# Substitutions in an antibody Fv designed against FlbT

The target, flagellar biosynthesis repressor FlbT from Sphingomonas sp. Leaf231: MLRISLADGERIIVNGAVLRSVGRSCFDVETQTALLRGRDVMRTEEADTPARRLYFACMMAYIEPERAHFHRVTIAGLAGELYAVLARPDIRRCCFSVMEHASDTKYYKALVECRKLIQYEGEILGRVRQDTAEDPLP

The starting Fv: VH: QVQLQESGPGLVQPSQSLSITCTVSGFSLKKFPIHWVRQSPGKGLEWLGVILPIGDADYNAAFISRLSISKDNSKSQVFFKMNSLQTNDTAIYFCVRLRYAEGGVTYWGQGTLVTVSA VL: DVLMTQTPLSLPVSLGDQASISCRSSQTLLYYFFGNALEWYLQKPGQSPKLLIYKASNRLSGVPDRFSGSGSGTDFTLKISRVEAADLGVYYCFQGFGDLDTFGGGTKLEIK

Predicted structure:
Amino acid sequence: MLRISLADGERIIVNGAVLRSVGRSCFDVETQTALLRGRDVMRTEEADTPARRLYFACMMAYIEPERAHFHRVTIAGLAGELYAVLARPDIRRCCFSVMEHASDTKYYKALVECRKLIQYEGEILGRVRQDTAEDPLP
Amino acid sequence: QVQLQESGPGLVQPSQSLSITCTVSGFSLKKFPIHWVRQSPGKGLEWLGVILPIGDADYNAAFISRLSISKDNSKSQVFFKMNSLQTNDTAIYFCVRLRYAEGGVTYWGQGTLVTVSA
Amino acid sequence: DVLMTQTPLSLPVSLGDQASISCRSSQTLLYYFFGNALEWYLQKPGQSPKLLIYKASNRLSGVPDRFSGSGSGTDFTLKISRVEAADLGVYYCFQGFGDLDTFGGGTKLEIK
């Protein structure tokens, strides 16, 4: 038995339906099912980097299956654009993996690959900040 | 440098078919979708369809019965074919690599004018 | 399919005037998790269309602040606060999220 707790305003996708908790909510999941949990749900204002936009497109393909063909085009375009500006081979392979998983309708796996890209973006931004930072050292 | 260039017949008679080849350079068709758009004096810009990196195509519903898009990755070419042309199909036809992210760039071909007249 | 209706078809102006262009869609373009899926393009004579505004109101980097987009759902407006010669051309609204890509009919901005 899987128990899910949502804070006020927290979102979940259950079998393609998007729910937003009004107040605190708690549910027991009594059967095995596909879920996209609150931390996996991205809002449009959070999709403010190339990898996050790719993540968002994959998430939209999941929650709008009747329009998945539009989202697959977006996923392919965003992944191609990101691939063109990246140099590190394993990160570039993540871009290919996103496209492959999305074409197989395996959007959860595409999201997992997108999280690797998002993590890499964070590493690069942290590295750039350290290179130009004036922070006092311990 | 990214480039797209259309090559088409110019003049076509009604009821005939139109074939346009889009040749790309500076990027791989395995990595980017390619869109087709036309522009006519009466209707402005119309989106026609797209071909994905994996080779699947999607079409505007108004054209799906008479339009096919295919490609050859090794030749860097996308092929546009539309059947049963009428005079209102007279337009400039473009292949396009659309931007999707802020900071991305949309690349249009120069366009090829197709005139449908008896 | 989403029908996109632009008005006016032609908009003659003097340089320095404000210009206002309307776009209406047959279906809401306001999508949960995305916002308003409406873009504005400018096509200058002899050139390919260029993106100006995305998500109804966000200017693309490098677009002057005299361009502003507004509206939500089915009714959208592009305003140009002080028209310059470089702004002349045909403006298109566009959606590529809710259904297969659709352009509006275009608005020609031209000098009186």
């Amino acid at each position: 038995m899987l128990r899910i707790s949502l804070a006020d305003g927290e979102r979940i996708i259950v079998n393609g339906a998007v729910l937003r908790s009004v107040g605190r909510s708690c549910f027991d999941v009594e059967t095995q099912t596909a879920l996209l949990r609150g931390r996996d749900v991205m809002r449009t204002e959070e999709a403010d980097t190339p990898a996050r936009r790719l993540y968002f497109a994959c998430m939209m393909a999941y929650i709008e299956p009747e329009r998945a063909h539009f989202h697959r085009v977006t996923i392919a375009g965003l992944a191609g654009e990101l691939y063109a500006v990246l140099a590190r081979p394993d990160i570039r392979r993540c871009c290919f993996s996103v496209m492959e998983h999305a074409s197989d309708t395996k959007y959860y796996k595409a999201l997992v690959e997108c999280r690797k890209l998002i993590q890499y973006e964070g590493e690069i931004l942290g590295r750039v900040r350290q290179d130009t930072a004036e922070d006092p050292l311990p | 440098q990214v480039q797209l260039q259309e090559s088409g017949p110019g003049l076509v008679q009604p009821s005939q078919s139109l074939s346009i080849t889009c040749t790309v350079s500076g990027f791989s068709l395995k990595k980017f979708p390619i869109h087709w758009v036309r522009q006519s004096p009466g209707k402005g810009l119309e989106w026609l369809g797209v071909i994905l990196p994996i080779g699947d195509a999607d079409y505007n519903a108004a054209f799906i019965s008479r339009l096919s898009i295919s490609k050859d990755n090794s030749k860097s070419q996308v092929f546009f074919k539309m059947n049963s042309l009428q005079t209102n199909d007279t337009a400039i036809y473009f292949c396009v690599r659309l931007r999707y992210a802020e900071g991305g760039v949309t690349y249009w071909g120069q366009g090829t004018l197709v005139t449908v007249s008896a | 399919d989403v029908l996109m209706t632009q008005t006016p078809l032609s908009l003659p102006v003097s340089l320095g005037d404000q210009a206002s262009i309307s776009c209406r869609s047959s279906q809401t373009l306001l999508y949960y998790f995305f916002g308003n899926a409406l873009e504005w393009y400018l096509q200058k004579p002899g050139q390919s269309p260029k993106l100006l505004i995305y998500k109804a109101s966000n200017r693309l980097s490098g677009v002057p602040d005299r361009f502003s987009g507004s509206g939500s759902g089915t009714d959208f407006t592009l305003k140009i606060s002080r028209v310059e010669a470089a702004d002349l051309g045909v403006y298109y609204c566009f959606q590529g999220f809710g259904d297969l890509d659709t352009f509006g009919g275009g608005t020609k901005l031209e000098i009186k």

The site was largely helical. The heavy chain (HC) lay over target V73 to Y83 and reached F96 and S103, while the light chain (LC) met a hydrophobic area that included target F56, M60 and F70. Numbering is sequential along each chain, and binder residues carry an HC or LC label. All structures were predicted and effects on binding were inferred from their interface scores, so nothing here was measured.

## 1. HC H35->Y

HC H35 only grazed target V73. The substitution was computed to be unfavorable, and the starting design remained the running best. No reliable pose emerged, possibly because the larger ring did not fit at the base of CDR-H1.

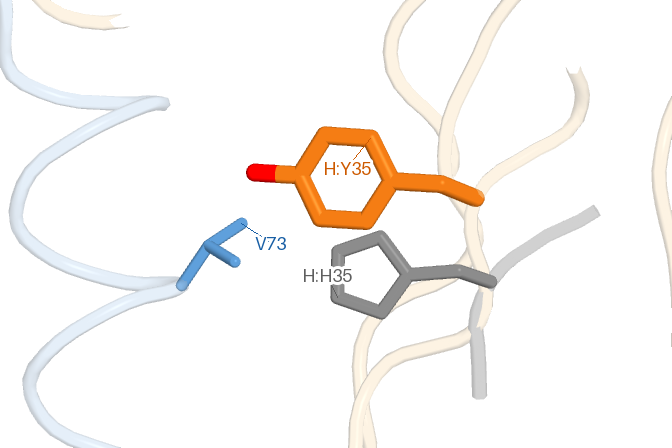
HC H35->Y near target V73, with the old side chain in gray, the new one in orange and target residues in blue. Each close-up shows one of several predicted models, with close polar atoms joined by dashes; a bond that most other predictions lack is treated as absent in the text.

## 2. HC I54->M

HC I54, in CDR-H2, rested against target S103. Predicted affinity increased, and the candidate became the running best. Methionine reached target F96, M99 and E100 as well as S103, suggesting that a longer, flexible side chain suited this partly hydrophobic patch. HC P53 also gained contact with target M99, although some interactions elsewhere were lost, including the LC F34 backbone hydrogen bond to target T44.

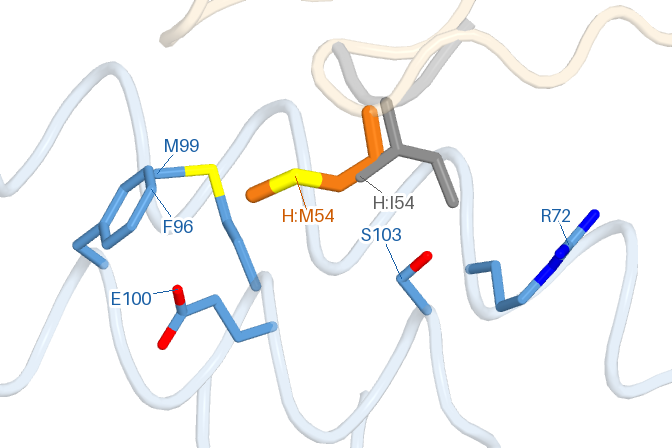
HC I54->M with target R72, F96, M99, E100 and S103.

## 3. HC D56->Y + HC G104->Y

HC D56 formed a salt bridge with target R72, and HC G104 lay at the margin of target E81. The pair was predicted to be strongly deleterious, and the complex could not be modelled with confidence. Either loss of the charge pair or added bulk in CDR-H3 could have been responsible.

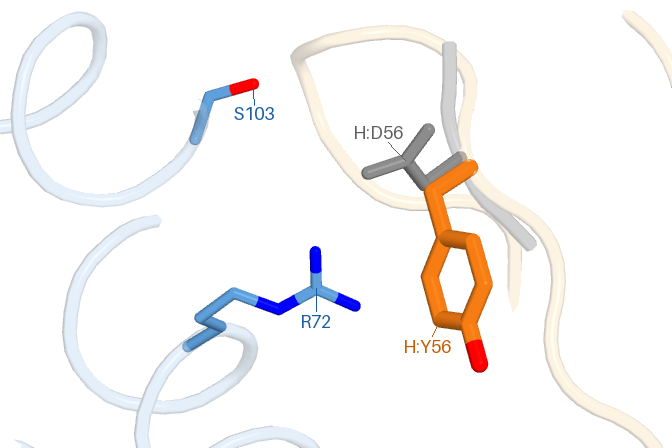
HC D56->Y, overlaid on the earlier pose, with target R72 and S103.

## 4. HC F32->Y + HC Y100->H

HC F32 lay against target G80 and E81. HC Y100 covered target V73, T74, G77 and L78, and its backbone hydrogen-bonded to E81. This candidate was far inferior by the score and had no dependable pose. Histidine may have covered the helix less well, or the added hydroxyl may have crowded it.

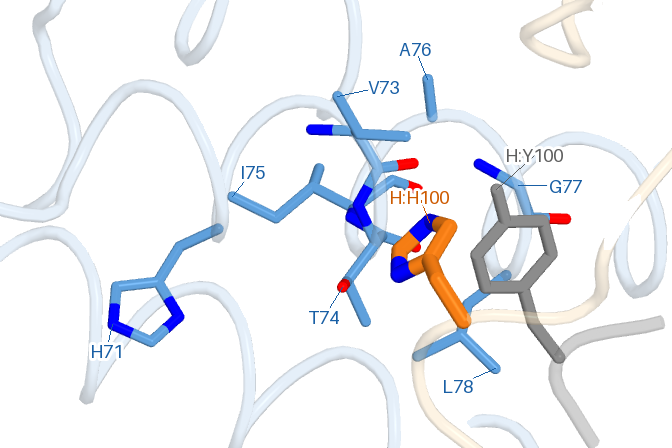
HC Y100->H, overlaid on the earlier pose, with target H71 and V73 through L78.

## 5. HC F32->L + HC M54->A

The ring of HC F32 sat over target G80 and E81, while HC M54 spanned target F96, M99, E100 and S103. Predicted affinity decreased sharply, and the binding mode became uncertain. Both substitutions removed nonpolar surface, which plausibly weakened packing.

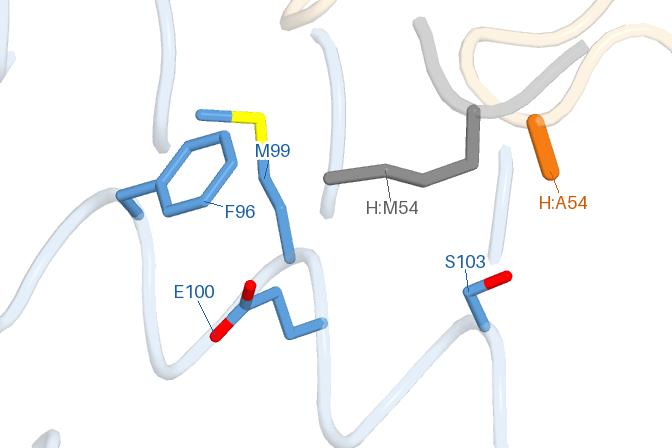
HC M54->A, overlaid on the earlier pose, with target F96, M99, E100 and S103.

## 6. HC K31->Y + LC F33->Y

HC K31 contacted target Y83. LC F33 lay among target I13, V18, V41, F56, M59, M60 and I63, with a main-chain hydrogen bond to T44. The combination was computed to be favorable and became the running best.

HC Y31 packed against target Y83, F96 and M99, a patch chemically suited to an aromatic ring. LC Y33 sat differently, against target F56, A57, M60 and T74, perhaps because its hydroxyl disfavored the earlier nonpolar setting. HC K30 additionally reached target F96, and LC Y32 reached target F56. Neither substitution could be credited alone.

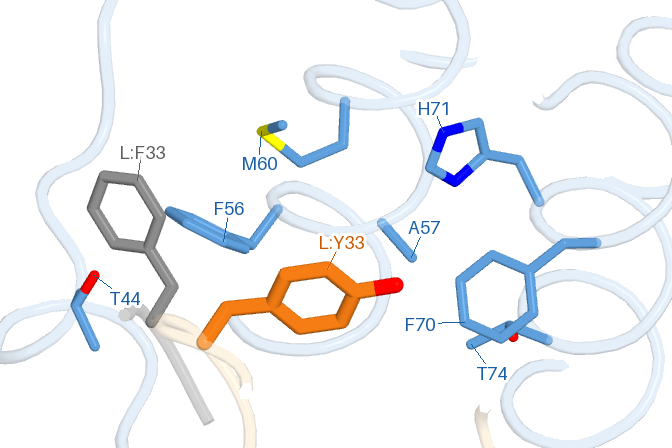
LC F33->Y, with the old binder overlaid on the new pose, beside target F56, A57, M60 and T74.

## 7. HC F32->K + HC P33->Y

HC F32 and HC P33 lay along one target helix, at G80 and E81 and at A76 and G77, respectively. The computed effect was highly unfavorable, with no trustworthy pose. Alanine and glycine let a partner approach closely, so there may have been little room for tyrosine or for a buried lysine charge.

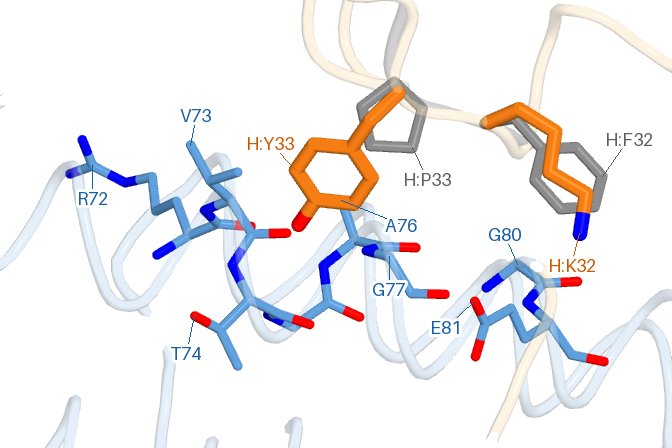
HC F32->K + HC P33->Y, overlaid on the earlier pose, with target R72 through G77, G80 and E81.

## 8. HC M54->A

HC M54, which contacted target F96, M99, E100 and S103, was here changed alone. The candidate was inferior by the score. Alanine kept only a glancing contact with target S103, supporting the inference that reach mattered at this position. The loss was milder than in candidate 5, hinting that HC F32->L had added a cost there.

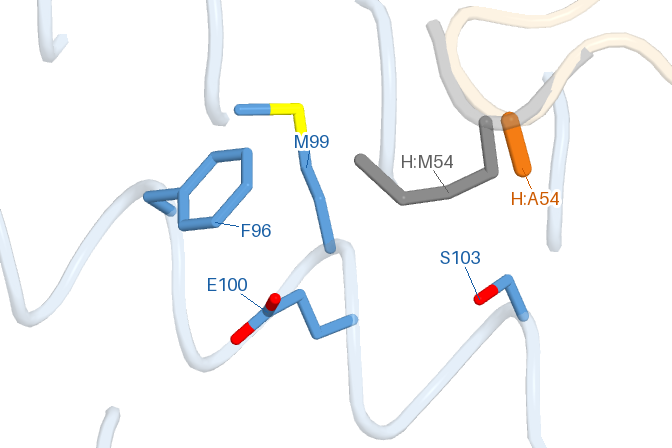
HC M54->A with target F96, M99, E100 and S103.

## 9. LC Y33->V + LC F97->D

LC Y33 contacted target F56, A57, M60 and T74, and LC F97 contacted target F70 and T74. The pair was predicted to be neutral, so the running best was retained. LC V33 met target A47 and F56, LC D97 stayed against target F70, and LC F34 gained target L78. Such repacking may have offset the loss of both rings.

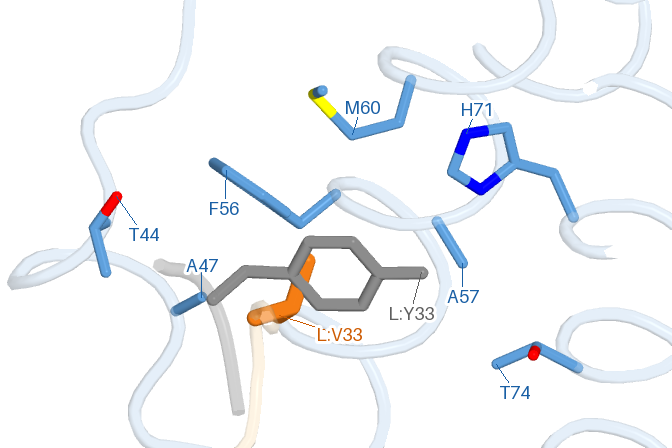
LC Y33->V with nearby target residues, including A47, F56, M60 and T74.

## 10. HC P33->E + LC Y32->I

HC P33 sat against target A76 and G77, and LC Y32 against target F56 and M60. A large decrease in predicted affinity followed, and no pose was well defined. Glutamate would have had no obvious charge partner on that stretch of helix, although loss of the LC ring could also have contributed.

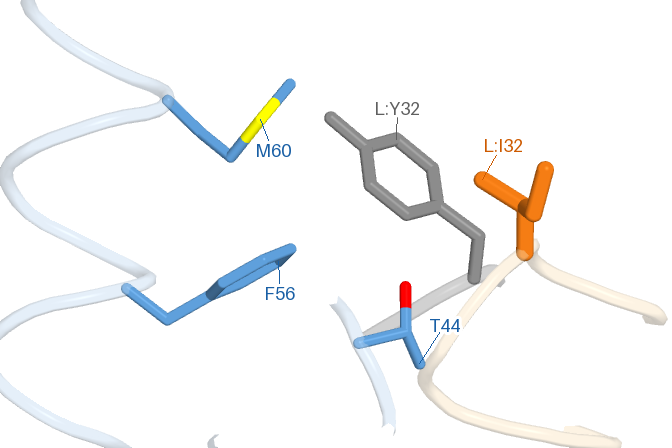
LC Y32->I, overlaid on the earlier pose, with target T44, F56 and M60.

## 11. HC P53->Y

HC P53 fitted against target A76 and M99. Tyrosine was predicted to be severely deleterious, leaving the placement of the Fv unresolved. The substitution may have overfilled a tight space or removed a constraint that shaped CDR-H2.

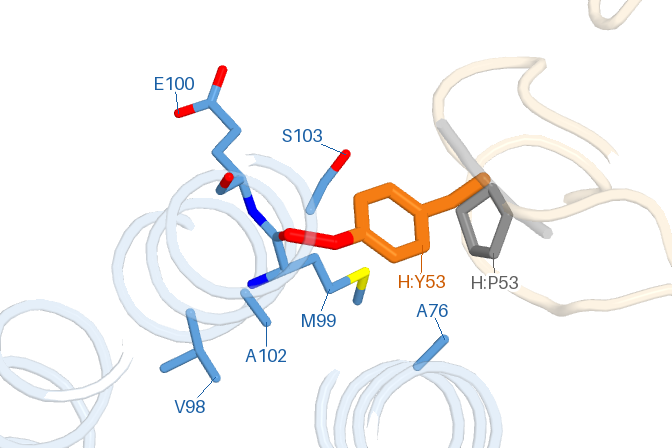
HC P53->Y with target A76, V98, M99, E100, A102 and S103.

## 12. LC G98->S + LC L100->V

LC G98 brushed target F70, and LC L100 had no persistent target contact. Predicted affinity was essentially unchanged, and neither substitution was kept. LC S98 only skimmed target H69 and F70, and LC V100 stayed clear, consistent with peripheral positions. LC Y31 gained target R67, while LC Y32 lost target F56.

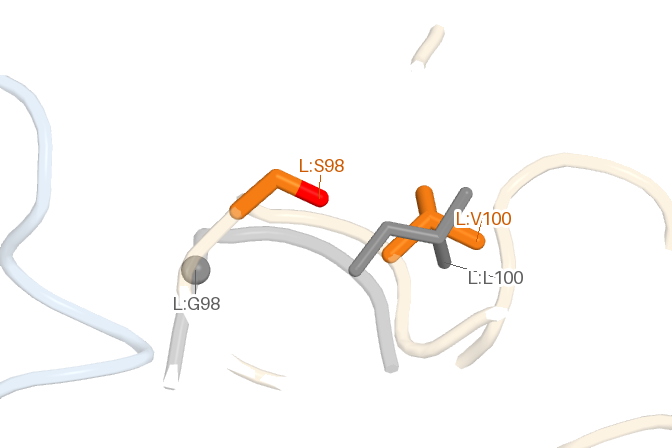
LC G98->S + LC L100->V, with the old binder overlaid on the new pose and no target residue near enough to draw.

## 13. HC K30->R + HC Y31->N

HC K30 contacted target F96, and HC Y31 contacted target Y83, F96 and M99. The candidate was about level with the running best by the score and was not adopted. HC R30 lightly touched target F96 and M99, HC N31 retained only target Y83, and LC Y31 gained target R67. The HC Y31 ring thus appeared dispensable in this combination, despite its broader packing.

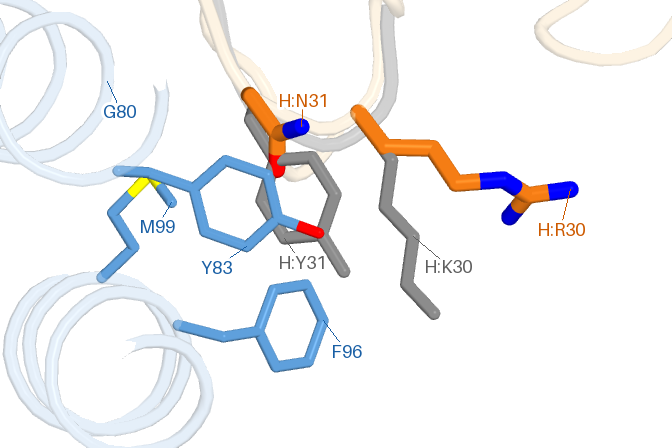
HC K30->R + HC Y31->N with target G80, Y83, F96 and M99.

## 14. HC V50->A + LC D99->E

HC V50 made marginal contact with target V73, and LC D99 formed a salt bridge with target R67. Together the substitutions were computed to be unfavorable. HC A50 lost touch with the target, and LC E99 merely grazed target F70. Preserving the charge did not preserve the salt bridge, which may explain part of the decline.

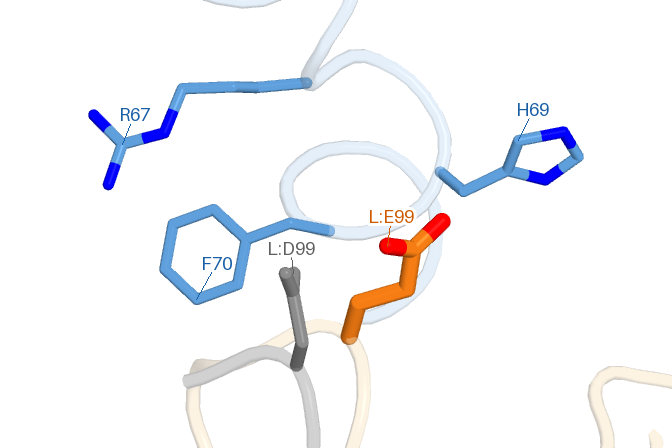
LC D99->E with target R67, H69 and F70.

## 15. HC P53->T

HC P53 bridged target A76 and M99. With threonine, predicted affinity decreased greatly. The new residue kept target M99 but lost A76, and HC K30 lost target F96. Since both a small and a large replacement fared poorly, proline's shape or backbone constraint probably mattered more than size alone.

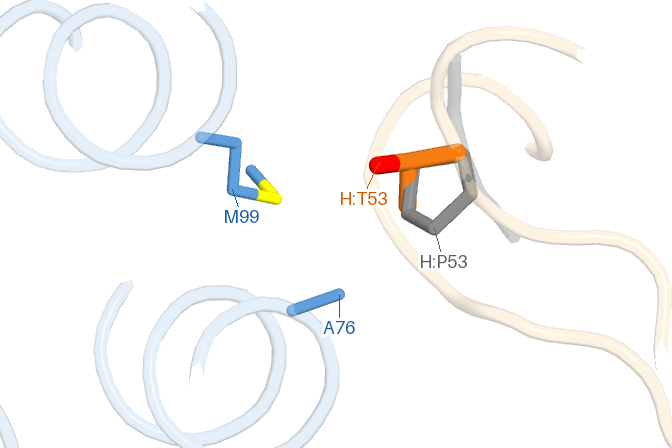
HC P53->T with target A76 and M99.

## 16. HC L52->W + LC Y33->W

HC L52 lay against target R72 and V73, and LC Y33 against target F56, A57, M60 and T74. The double tryptophan candidate was markedly inferior by the score and yielded no credible pose. Either indole may have been too large for its site.

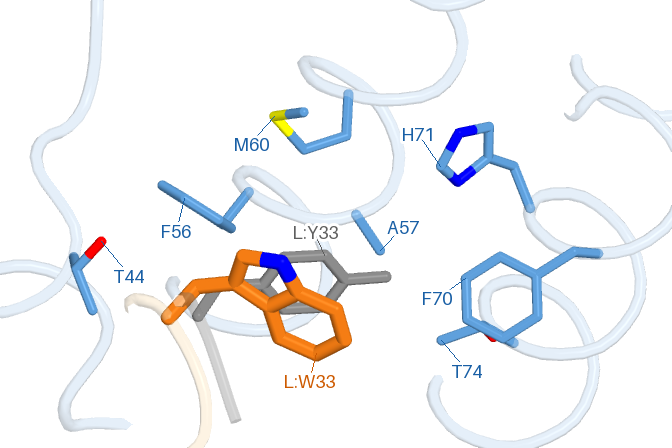
LC Y33->W, overlaid on the earlier pose, with target residues including F56, A57, M60 and T74.

## 17. LC F97->V + LC D101->Y

LC F97 packed against target F70 and T74, whereas LC D101 made no lasting contact. The pair was predicted to be beneficial and became the running best.

The LC V97 backbone hydrogen-bonded to target R67, and LC Y101 just reached target V73. New hydrogen bonds also joined LC Y31 to target R67 and LC Y33 to target H71, and HC A101 packed against target E81. The gain may have come from resettling of the LC loops, but the two substitutions were not tested separately.

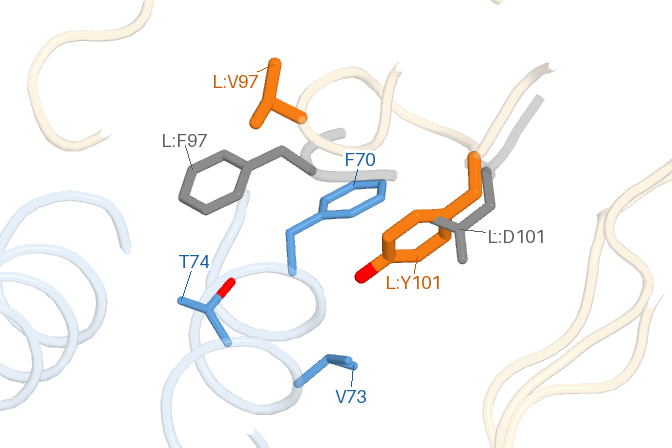
LC F97->V + LC D101->Y with target F70, V73 and T74.

## The final design

Candidate 17 was the overall best, carrying HC K31->Y + HC I54->M + LC F33->Y + LC F97->V + LC D101->Y. It was far superior to the starting design by the score, and its interface was predicted with confidence.

Final sequence: VH: QVQLQESGPGLVQPSQSLSITCTVSGFSLKYFPIHWVRQSPGKGLEWLGVILPMGDADYNAAFISRLSISKDNSKSQVFFKMNSLQTNDTAIYFCVRLRYAEGGVTYWGQGTLVTVSA VL: DVLMTQTPLSLPVSLGDQASISCRSSQTLLYYYFGNALEWYLQKPGQSPKLLIYKASNRLSGVPDRFSGSGSGTDFTLKISRVEAADLGVYYCFQGVGDLYTFGGGTKLEIK

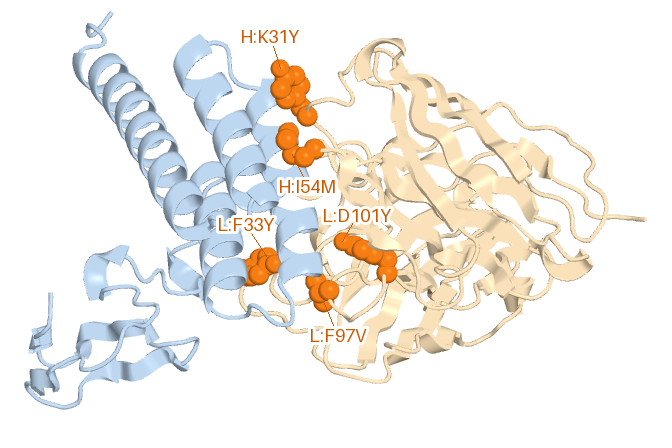
The final complex, with the target in pale blue, the binder in pale orange and side chains differing from the start as orange spheres.

## What the predictions favor against FlbT

The predictions favor close nonpolar packing along the target helix from V73 to E81, supplied by HC F32, P33, L52, P53 and Y100. The clearest single-position preferences are proline at HC 53 and a long, flexible hydrophobic residue at HC 54, where methionine reaches target F96 to S103. The other helix contacts were changed only in pairs, so their individual importance is less certain.

On the LC side, the best model places tyrosines at LC 32 and 33 against target F56 and M60, with hydrogen bonds to target E64 and H71. LC Y31 and the LC V97 backbone bond to target R67. Across the interface, the HC Y100 and A101 backbones bond to target E81, and HC E102 pairs with target R53. Rings at HC 31, LC 33 and LC 97 appear replaceable in some combinations, and LC 98 and 100 tolerate modest changes.

The predictions argue against replacing HC P53, truncating HC M54 or placing tyrosine at HC 35. More tentatively, they disfavor bulky or charged residues against target A76 and G77, paired tryptophans at HC 52 and LC 33, and substitutions that break existing salt bridges.